A binder for this site on a TIGR02646 family protein from Bacillota has to cover a mixed surface, where hydrophobic side chains on helices and loops lie among acidic and basic groups. It must bury the former while leaving the latter a polar partner or access to water. The structures and binding effects described here all come from computation, not measurement.

Target sequence: MILIKKMQAPSELEHLKREAEEQGLSDKEGYAELRNPLKSQIRESLMKEQGHLCAYCMRRIPDERIREEDADLSDVYIEHWMARTADNKTGENKGLDYRNMLAVCSGNEKAPGAGKHKRRFLTCDKKRENAPLKINPLDEKTLETIYYLADGTIKATDPEIDYDINIHLNLNCSTEAVTLPENRKKVLDTIQEDLVNQGGDLRQNCIEQLQMWESEEDPKTPYIGIAIWWLKEQIAQMEC

Starting minibinder: MSKEISETDRSVFYLLIRLRILEEIQEEEYELFRDNSDDKDDDDEEVKEKFRRYYRSEIIEIEEELKKFRKRK

Modelled complex:
């Protein structure tokens, strides 16, 4: 998981939000007013600022310009990081707050093994539902204790963040058909092998490669968060 | 002492690593793509062909960028 930097909200969304607030609509009622083509425009904006990656698991969400007949924006979900409520006691509509929106994947909802009795296959938004999270891809402080294991496991030293990772989001989901740790492991192994083969000053090579990954805008490389973390750890260990 | 990589060498290096990453995760991405497909009537070969078009487009874009550097003498 990596920090997401929010772009400016589309002006039509800001207008819709003000109208919903003037009417006293709840978060859910306000969001129900959001329709195409504005809803599609918001999805595109979220995807662009996230490099077409799921905010939580970092899997590829399809690039619309690549999709000819088989993919559409309906495969991307608008996640409200702060869950929508049926009331609006604050006067602000969080359901239409662009700064509260993320693009997320389908969370394996349609996986054949994920059937009605097997929640262990669900990830991201589909696992979380409305559970409050401490982990926030929009807040760098909540990401600082995240680390990875060599097998691709994601963890955190903060026990509340670690609980969100493992239980609320299920980011270590490992099934016969779906294995998020394996995907992260493949990325890490590729980066490590490349650095070994590159030769030269290892610390400088890590600095330069970190800059390459951190400078990605759109698309970003799937699961790249483990590589960014590992490179930062190597650079820090070699500083002395 | 390490020397800084030229901007051209950095561009080629980035594209090559990214290509290898996509190749390494390809089978896992197919399983995820298949599991997220809405088309219940497609058989396995139809789903594979849709994935090949989608996934190949990203790889093809990287390969086309790399060709720009190979044309230099």
């Amino acid at each position: 998981m990596i920090l997401i930097k929010k772009m400016q909200a589309p002006s039509e969304l800001e207008h819709l939000k003000r109208e919903a607030e003037e009417q006293g609509l709840s978060d859910k009622e306000g969001y129900a007013e959001l329709r195409n083509p504005l809803k599609s425009q918001i999805r595109e904006s979220l995807m662009k600022e996230q490099g077409h990656l799921c905010a939580y698991c970092m899997r590829r969400i399809p690039d619309e310009r690549i999709r000819e007949e088989d993919a559409d924006l309906s495969d991307v979900y608008i996640e409200h990081w702060m869950a929508r409520t049926a009331d609006n006691k604050t006067g602000e509509n969080k359901g239409l707050d662009y700064r509260n929106m993320l693009a997320v994947c389908s969370g394996n909802e349609k996986a054949p093994g994920a059937g009605k009795h097997k929640r262990r296959f669900l990830t991201c938004d589909k696992k979380r539902e409305n559970a409050p999270l401490k982990i926030n891809p929009l807040d760098e402080k909540t990401l600082e204790t995240i680390y990875y294991l060599a097998d691709g496991t994601i963890k955190a030293t903060d026990p509340e963040i670690d609980y969100d990772i493992n239980i609320h989001l299920n980011l270590n989901c490992s099934t016969e058909a779906v294995t998020l740790p394996e995907n992260r492991k493949k990325v890490l192994d590729t980066i490590q092998e490349d650095l070994v083969n590159q030769g030269g000053d290892l610390r400088q090579n890590c600095i330069e490669q970190l800059q390459m990954w951190e400078s990605e805008e759109d698309p970003k490389t799937p699961y790249i968060g483990i590589a960014i973390w590992w490179l930062k750890e190597q650079i820090a260990q070699m500083e002395c | 002492m390490s020397k800084e990589i030229s901007e051209t060498d950095r561009s080629v290096f980035y594209l090559l690593i990214r290509l290898r990453i996509l190749e390494e995760i390809q089978e896992e991405e197919y399983e995820l793509f298949r599991d997220n497909s809405d088309d219940k009537d497609d058989d396995d070969e139809e789903v594979k062909e849709k994935f090949r078009r989608y996934y190949r487009s990203e790889i093809i874009e990287i390969e086309e960028e790399l060709k720009k550097f190979r044309k230099r003498k």

The binder's first helix runs across target W213, T190 and V187, while its second helix faces target R60, P62 and D70. Each round alters the current lead, the best design so far, and is judged against it.

In round 1, adding E28->Q + L32->N should make binding tighter. On the first helix, binder E28 forms a salt bridge with target K186 and L32 rests against target V178. Afterward, Q28 only grazes its neighbors, while the amide of N32 hydrogen bonds to target T179. The binder also shifts, so that its E24 takes over the pairing with K186 and its F33 meets target P112. The benefit may come from this repositioning as much as from either side chain. Both changes are kept.

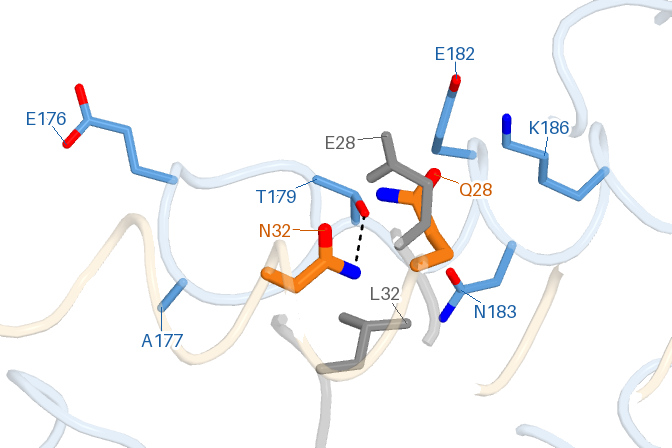
L32->N and E28->Q near target T179, N183 and K186, with the old binder laid onto the new pose; old side chains are gray, new ones orange and target residues blue. The close-ups each come from a single predicted structure, whose polar contacts are dashed; the discussion ignores those that don't recur across predictions.

In round 2, the binder carrying F13->L + Y14->F + R18->Q compares unfavorably with the current lead in computed binding. L13 still touches target Q198, and the other two still lie against target W213. However, F14 lacks the hydroxyl that bonds to target E216, and Q18 gives up arginine's salt bridge to E216 and hydrogen bond to target T221. Leaving that carboxylate without these partners is a plausible cost, and the variant is dropped.

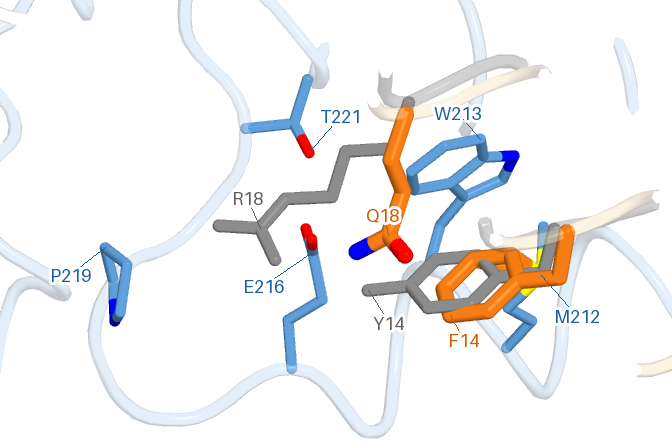
R18->Q and Y14->F beside target W213, E216 and T221.

If I25->F + E58->Q is made, in round 3, binding is likely to be much poorer. In the lead, binder I25 fits among target N183, V187 and Y223, and E58 on the second helix pairs with target R60. The variant cannot be placed reliably, so its contacts are unknown. A ring too bulky for the space, a lost charge pair, or both could be responsible.

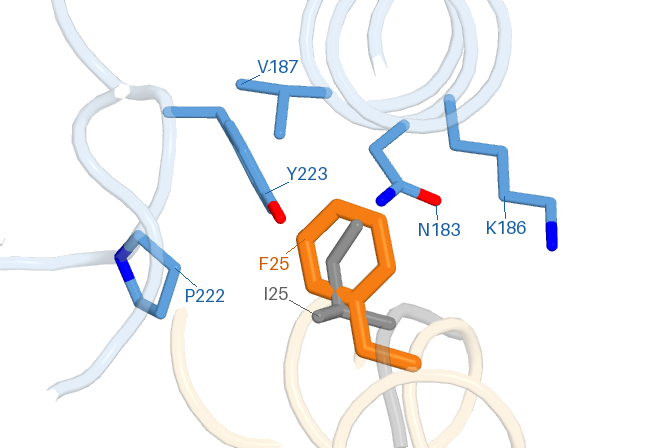
I25->F among target N183, V187 and Y223.

Modeling of round 4 suggests that, upon E29->D + F33->Q + D38->E, the binder loses affinity. The shorter D29 hydrogen bonds to target N183 instead of Y223. Q33 stays against target P112 but leaves L73, and E38, in the binder's loop, fails to keep the salt bridge to target K116. A polar amide probably covers a proline less well than a phenyl ring does, though the changes cannot be separated. The lead stands.

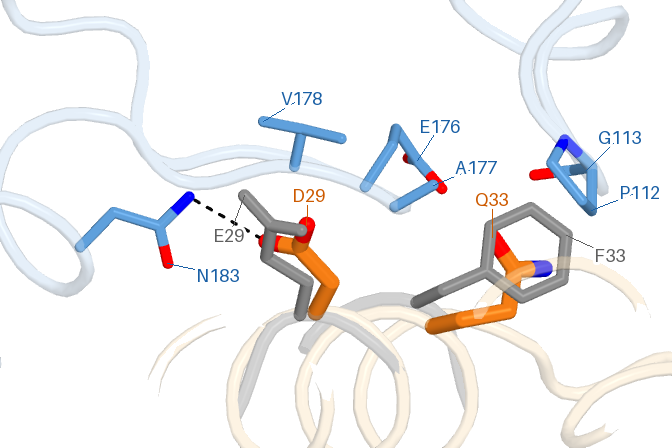
F33->Q and E29->D near target P112, V178 and N183, with the old binder laid onto the new pose.

Adding L16->I + I25->P + Q28->Y in round 5 should make binding much weaker. No dependable pose emerges. Binder L16 has no stable target contact to lose and Q28 has only slight ones, which points toward position 25. Proline lacks a backbone amide hydrogen and may distort the helix just where it meets target V187 and Y223.

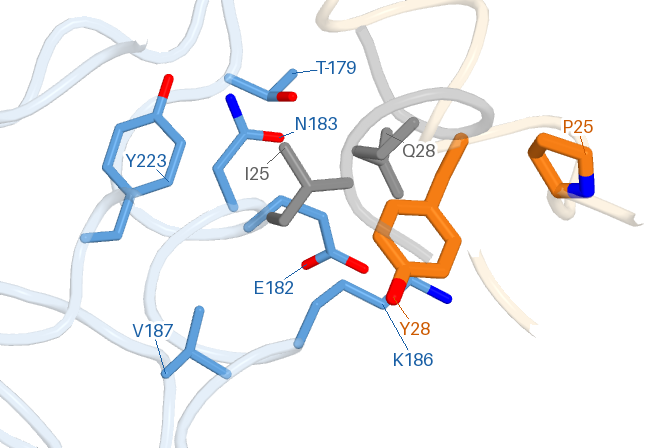
Q28->Y and I25->P near target K186, V187 and Y223, with the variant laid onto the lead's pose.

In round 6, the binder with E24->D + D38->G is computed to bind comparably to the current lead. D24 still touches target K186 but no longer forms a salt bridge, and G38 has no side chain to pair with target K116. Both ion pairs therefore look dispensable, perhaps because water competes well for these charges. With no gain, the lead is retained.

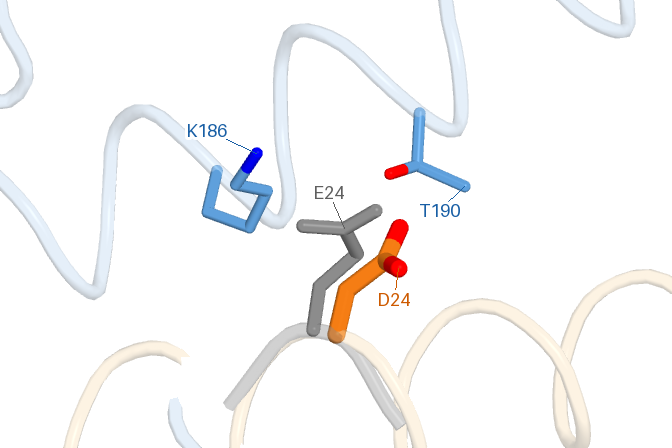
E24->D beside target K186 and T190.

If Y14->F + R53->F + Y55->I is made, in round 7, binding is likely to be far poorer. F14 again stays against target M212 and W213 without bonding to E216. On the second helix, F53 abandons the salt bridge to target D70, and I55 loses the tyrosine's contact with target R60. The binder shifts and sheds contacts elsewhere. Weakening both helices' attachments at once may explain so large a loss, and nothing is kept.

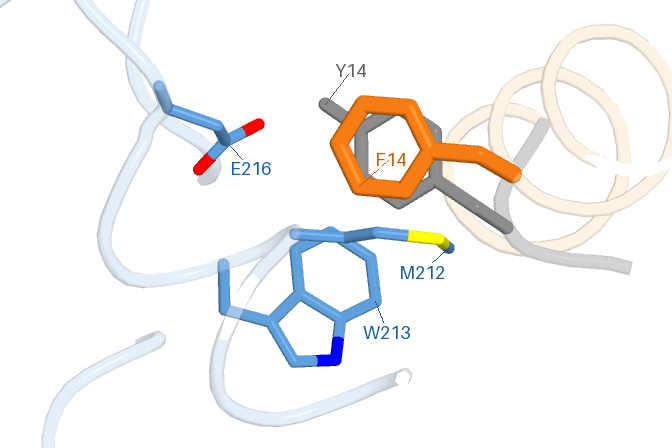
Y14->F beside target M212, W213 and E216.

For round 8, modeling suggests that I25->R + F33->W + Y54->F costs the binder much of its affinity. No trustworthy complex results. The changes put a long, charged side chain where the lead meets target V187, enlarge the ring beside target P112, and remove the hydroxyl that bonds to target S74. Position 25 is again the suspect, since each replacement there accompanies a severe loss, but it is never changed alone.

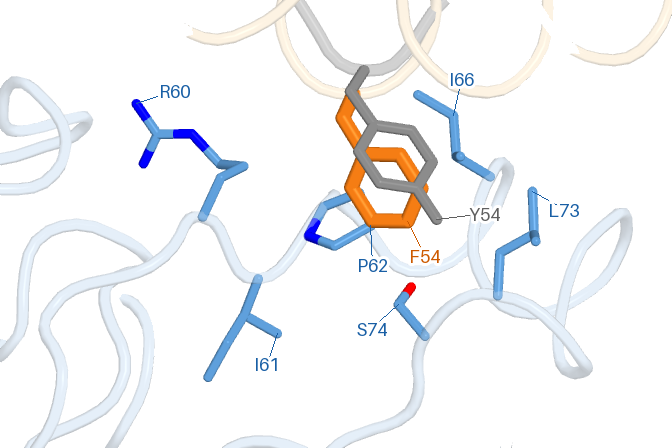
Y54->F near target P62, I66 and S74, with the variant laid onto the lead's pose.

Adding L22->F + F33->Y in round 9 should leave binding about the same. F22 lies against target P222 as leucine does, and Y33 keeps target P112 while losing L73. Elsewhere, binder Q28 gains a hydrogen bond to target E182 and E29 loses its bond to target Y223. Both proline contacts seem to accept these aromatic rings, but the lead stays.

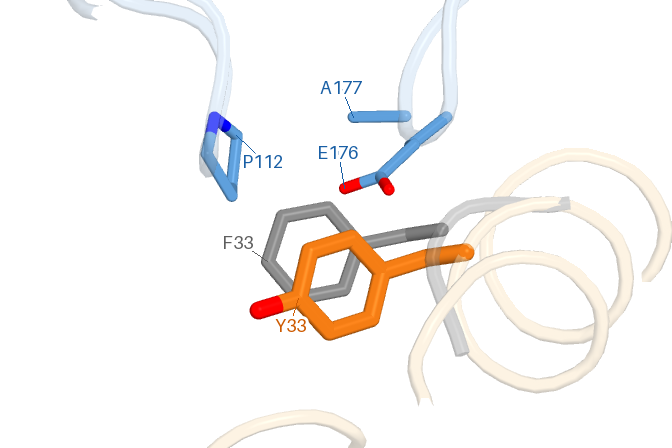
F33->Y near target P112, E176 and A177, with the old binder laid onto the new pose.

In round 10, the binder carrying I21->S + K50->Y compares very unfavorably with the current lead in predicted binding. In the lead, I21 is surrounded by target V187, T190, W213 and T221, while K50 pairs with target D70. The variant has no reliable placement. A small, polar serine would probably leave that central space unfilled, although the lost lysine may also contribute.

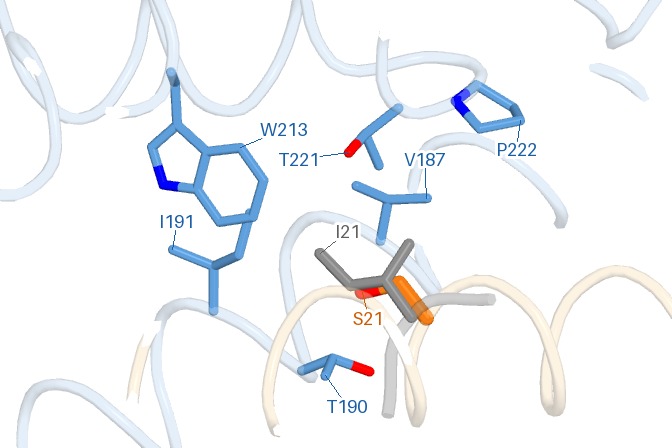
I21->S among target V187, T190, W213 and T221.

If R10->A + L16->Q is made, in round 11, binding is likely to be better. Binder R10, early in the first helix, forms a salt bridge with target E208; A10 instead hydrogen bonds through its backbone to target Q209. Binder F13 also gains contact with target D194, L195 and Q209, suggesting that the smaller side chain lets the helix settle closer. Q16, like L16, has no lasting target contact, so the interface cannot explain any contribution it makes. Both changes are carried forward.

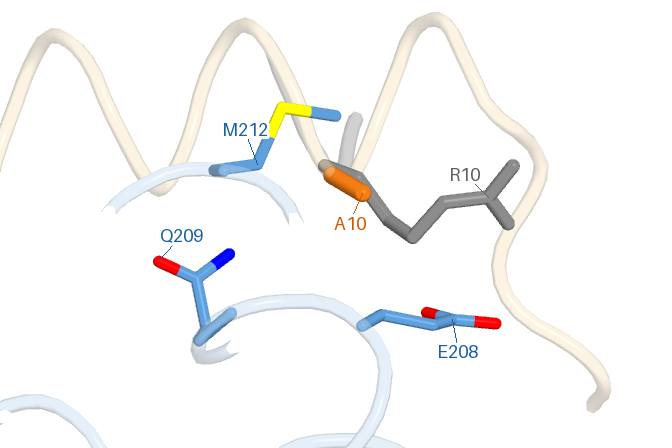
R10->A near target E208, Q209 and M212.

Modeling of round 12 suggests that, upon Y14->I + Q28->N + F33->I, the binder loses affinity. I14 touches target M212 and W213 but cannot bond to E216. N28 gains hydrogen bonds to target T179 and N183, and I33 trades target L73 for A177, while binder A10 loses its backbone bond. The new contacts apparently fail to compensate, and the missing hydroxyl at position 14 is again a likely factor. The variant is discarded.

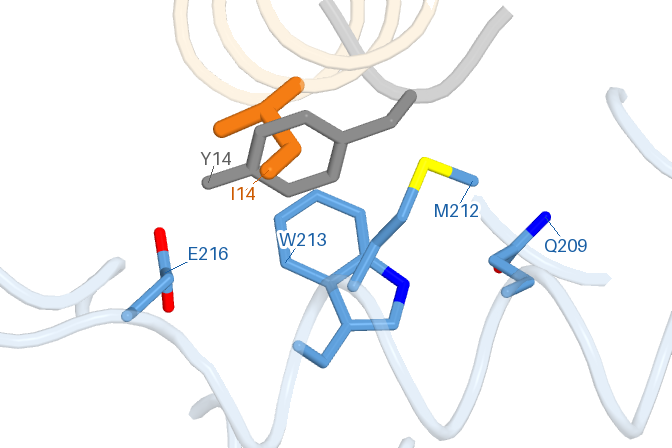
Y14->I beside target M212, W213 and E216.

Adding I17->A + D35->R + N36->M in round 13 should make binding tighter. A17 loses contact with target I191 but keeps D194 and W213. At the end of the first helix, R35 rests against target E176, whereas D35 has no stable partner in the lead; a positive side chain should suit this acidic neighbor, though no salt bridge is seen. M36 gives up asparagine's hydrogen bond to the E176 backbone and extends its reach to target P112 and F121. Covering this hydrophobic patch with a flexible, nonpolar side chain plausibly drives the gain, but all three changes enter the lead together.

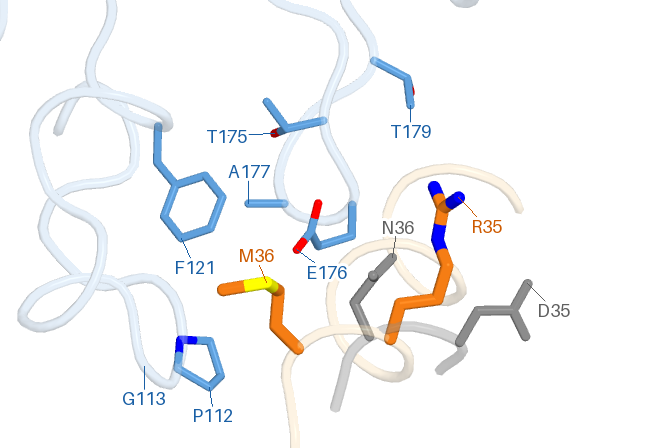
N36->M and D35->R near target P112, F121, E176 and A177.

In round 14, the binder with F13->V + R18->K is computed to bind about as well as the current lead, which remains in place. V13 keeps target Q198 and adds Q209. K18 loses the bond to target T221 but preserves the salt bridge to E216 and a hydrogen bond to the target P219 backbone. Together with round 2, this suggests that positive charge matters more at position 18 than arginine's particular shape.

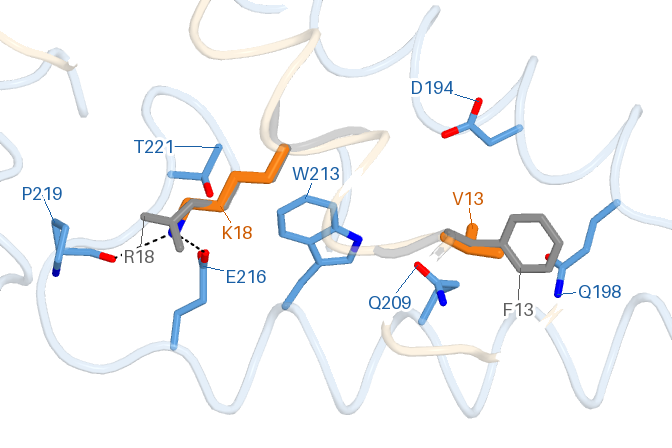
R18->K and F13->V near target Q198, W213, E216 and P219.

If R20->Q + Y54->T is made, in round 15, binding is likely to be comparable. Q20 stays against target T190 without the salt bridge to E193. T54 retains target P62 but loses I66 and the hydrogen bond to S74. Those interactions appear expendable, which makes the missing Y54 hydroxyl an unlikely sole cause of the loss in round 8. Neither change is adopted.

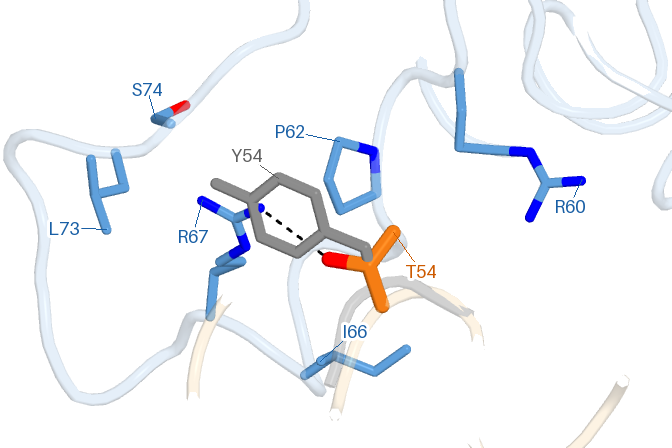
Y54->T near target P62, I66 and S74.

The best design overall is the round 13 lead, carrying R10->A + L16->Q + I17->A + E28->Q + L32->N + D35->R + N36->M. It has a confidently modeled interface and is predicted to bind far better than the starting design.

Final sequence: MSKEISETDASVFYLQARLRILEEIQEQEYENFRRMSDDKDDDDEEVKEKFRRYYRSEIIEIEEELKKFRKRK

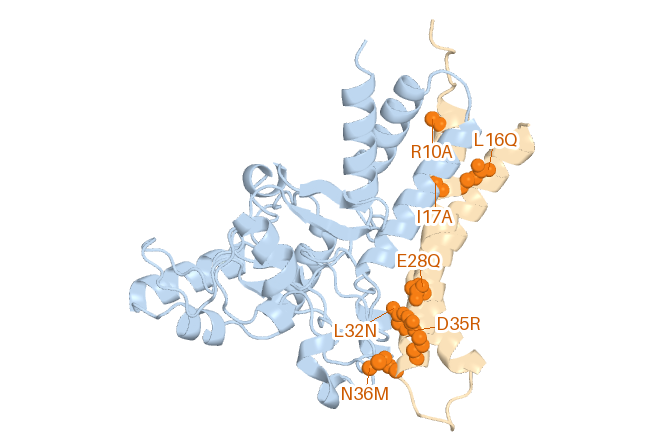
The whole final complex, with the target pale blue, the binder pale orange and side chains that differ from the start as orange spheres.

Allowing that every change is tested in combination, the predictions favor a first helix anchored by isoleucines at binder positions 21 and 25, against the target surface around V187, T190 and Y223. Near target W213 and E216, they favor tyrosine at binder position 14 and a positive side chain at 18. They also support alanine at 10 and asparagine at 32, and around target P112, F121 and E176, phenylalanine or tyrosine at 33, arginine at 35 and methionine at 36. On the second helix, K50, R53, Y55 and E58 are best retained opposite the target's stretch from R60 to L73, whereas binder positions 13, 20, 22, 24, 38 and 54 allow some variation. The changes to avoid are serine at 21, an aromatic, charged or helix-breaking residue at 25, and any that strip target E216 of its polar partners.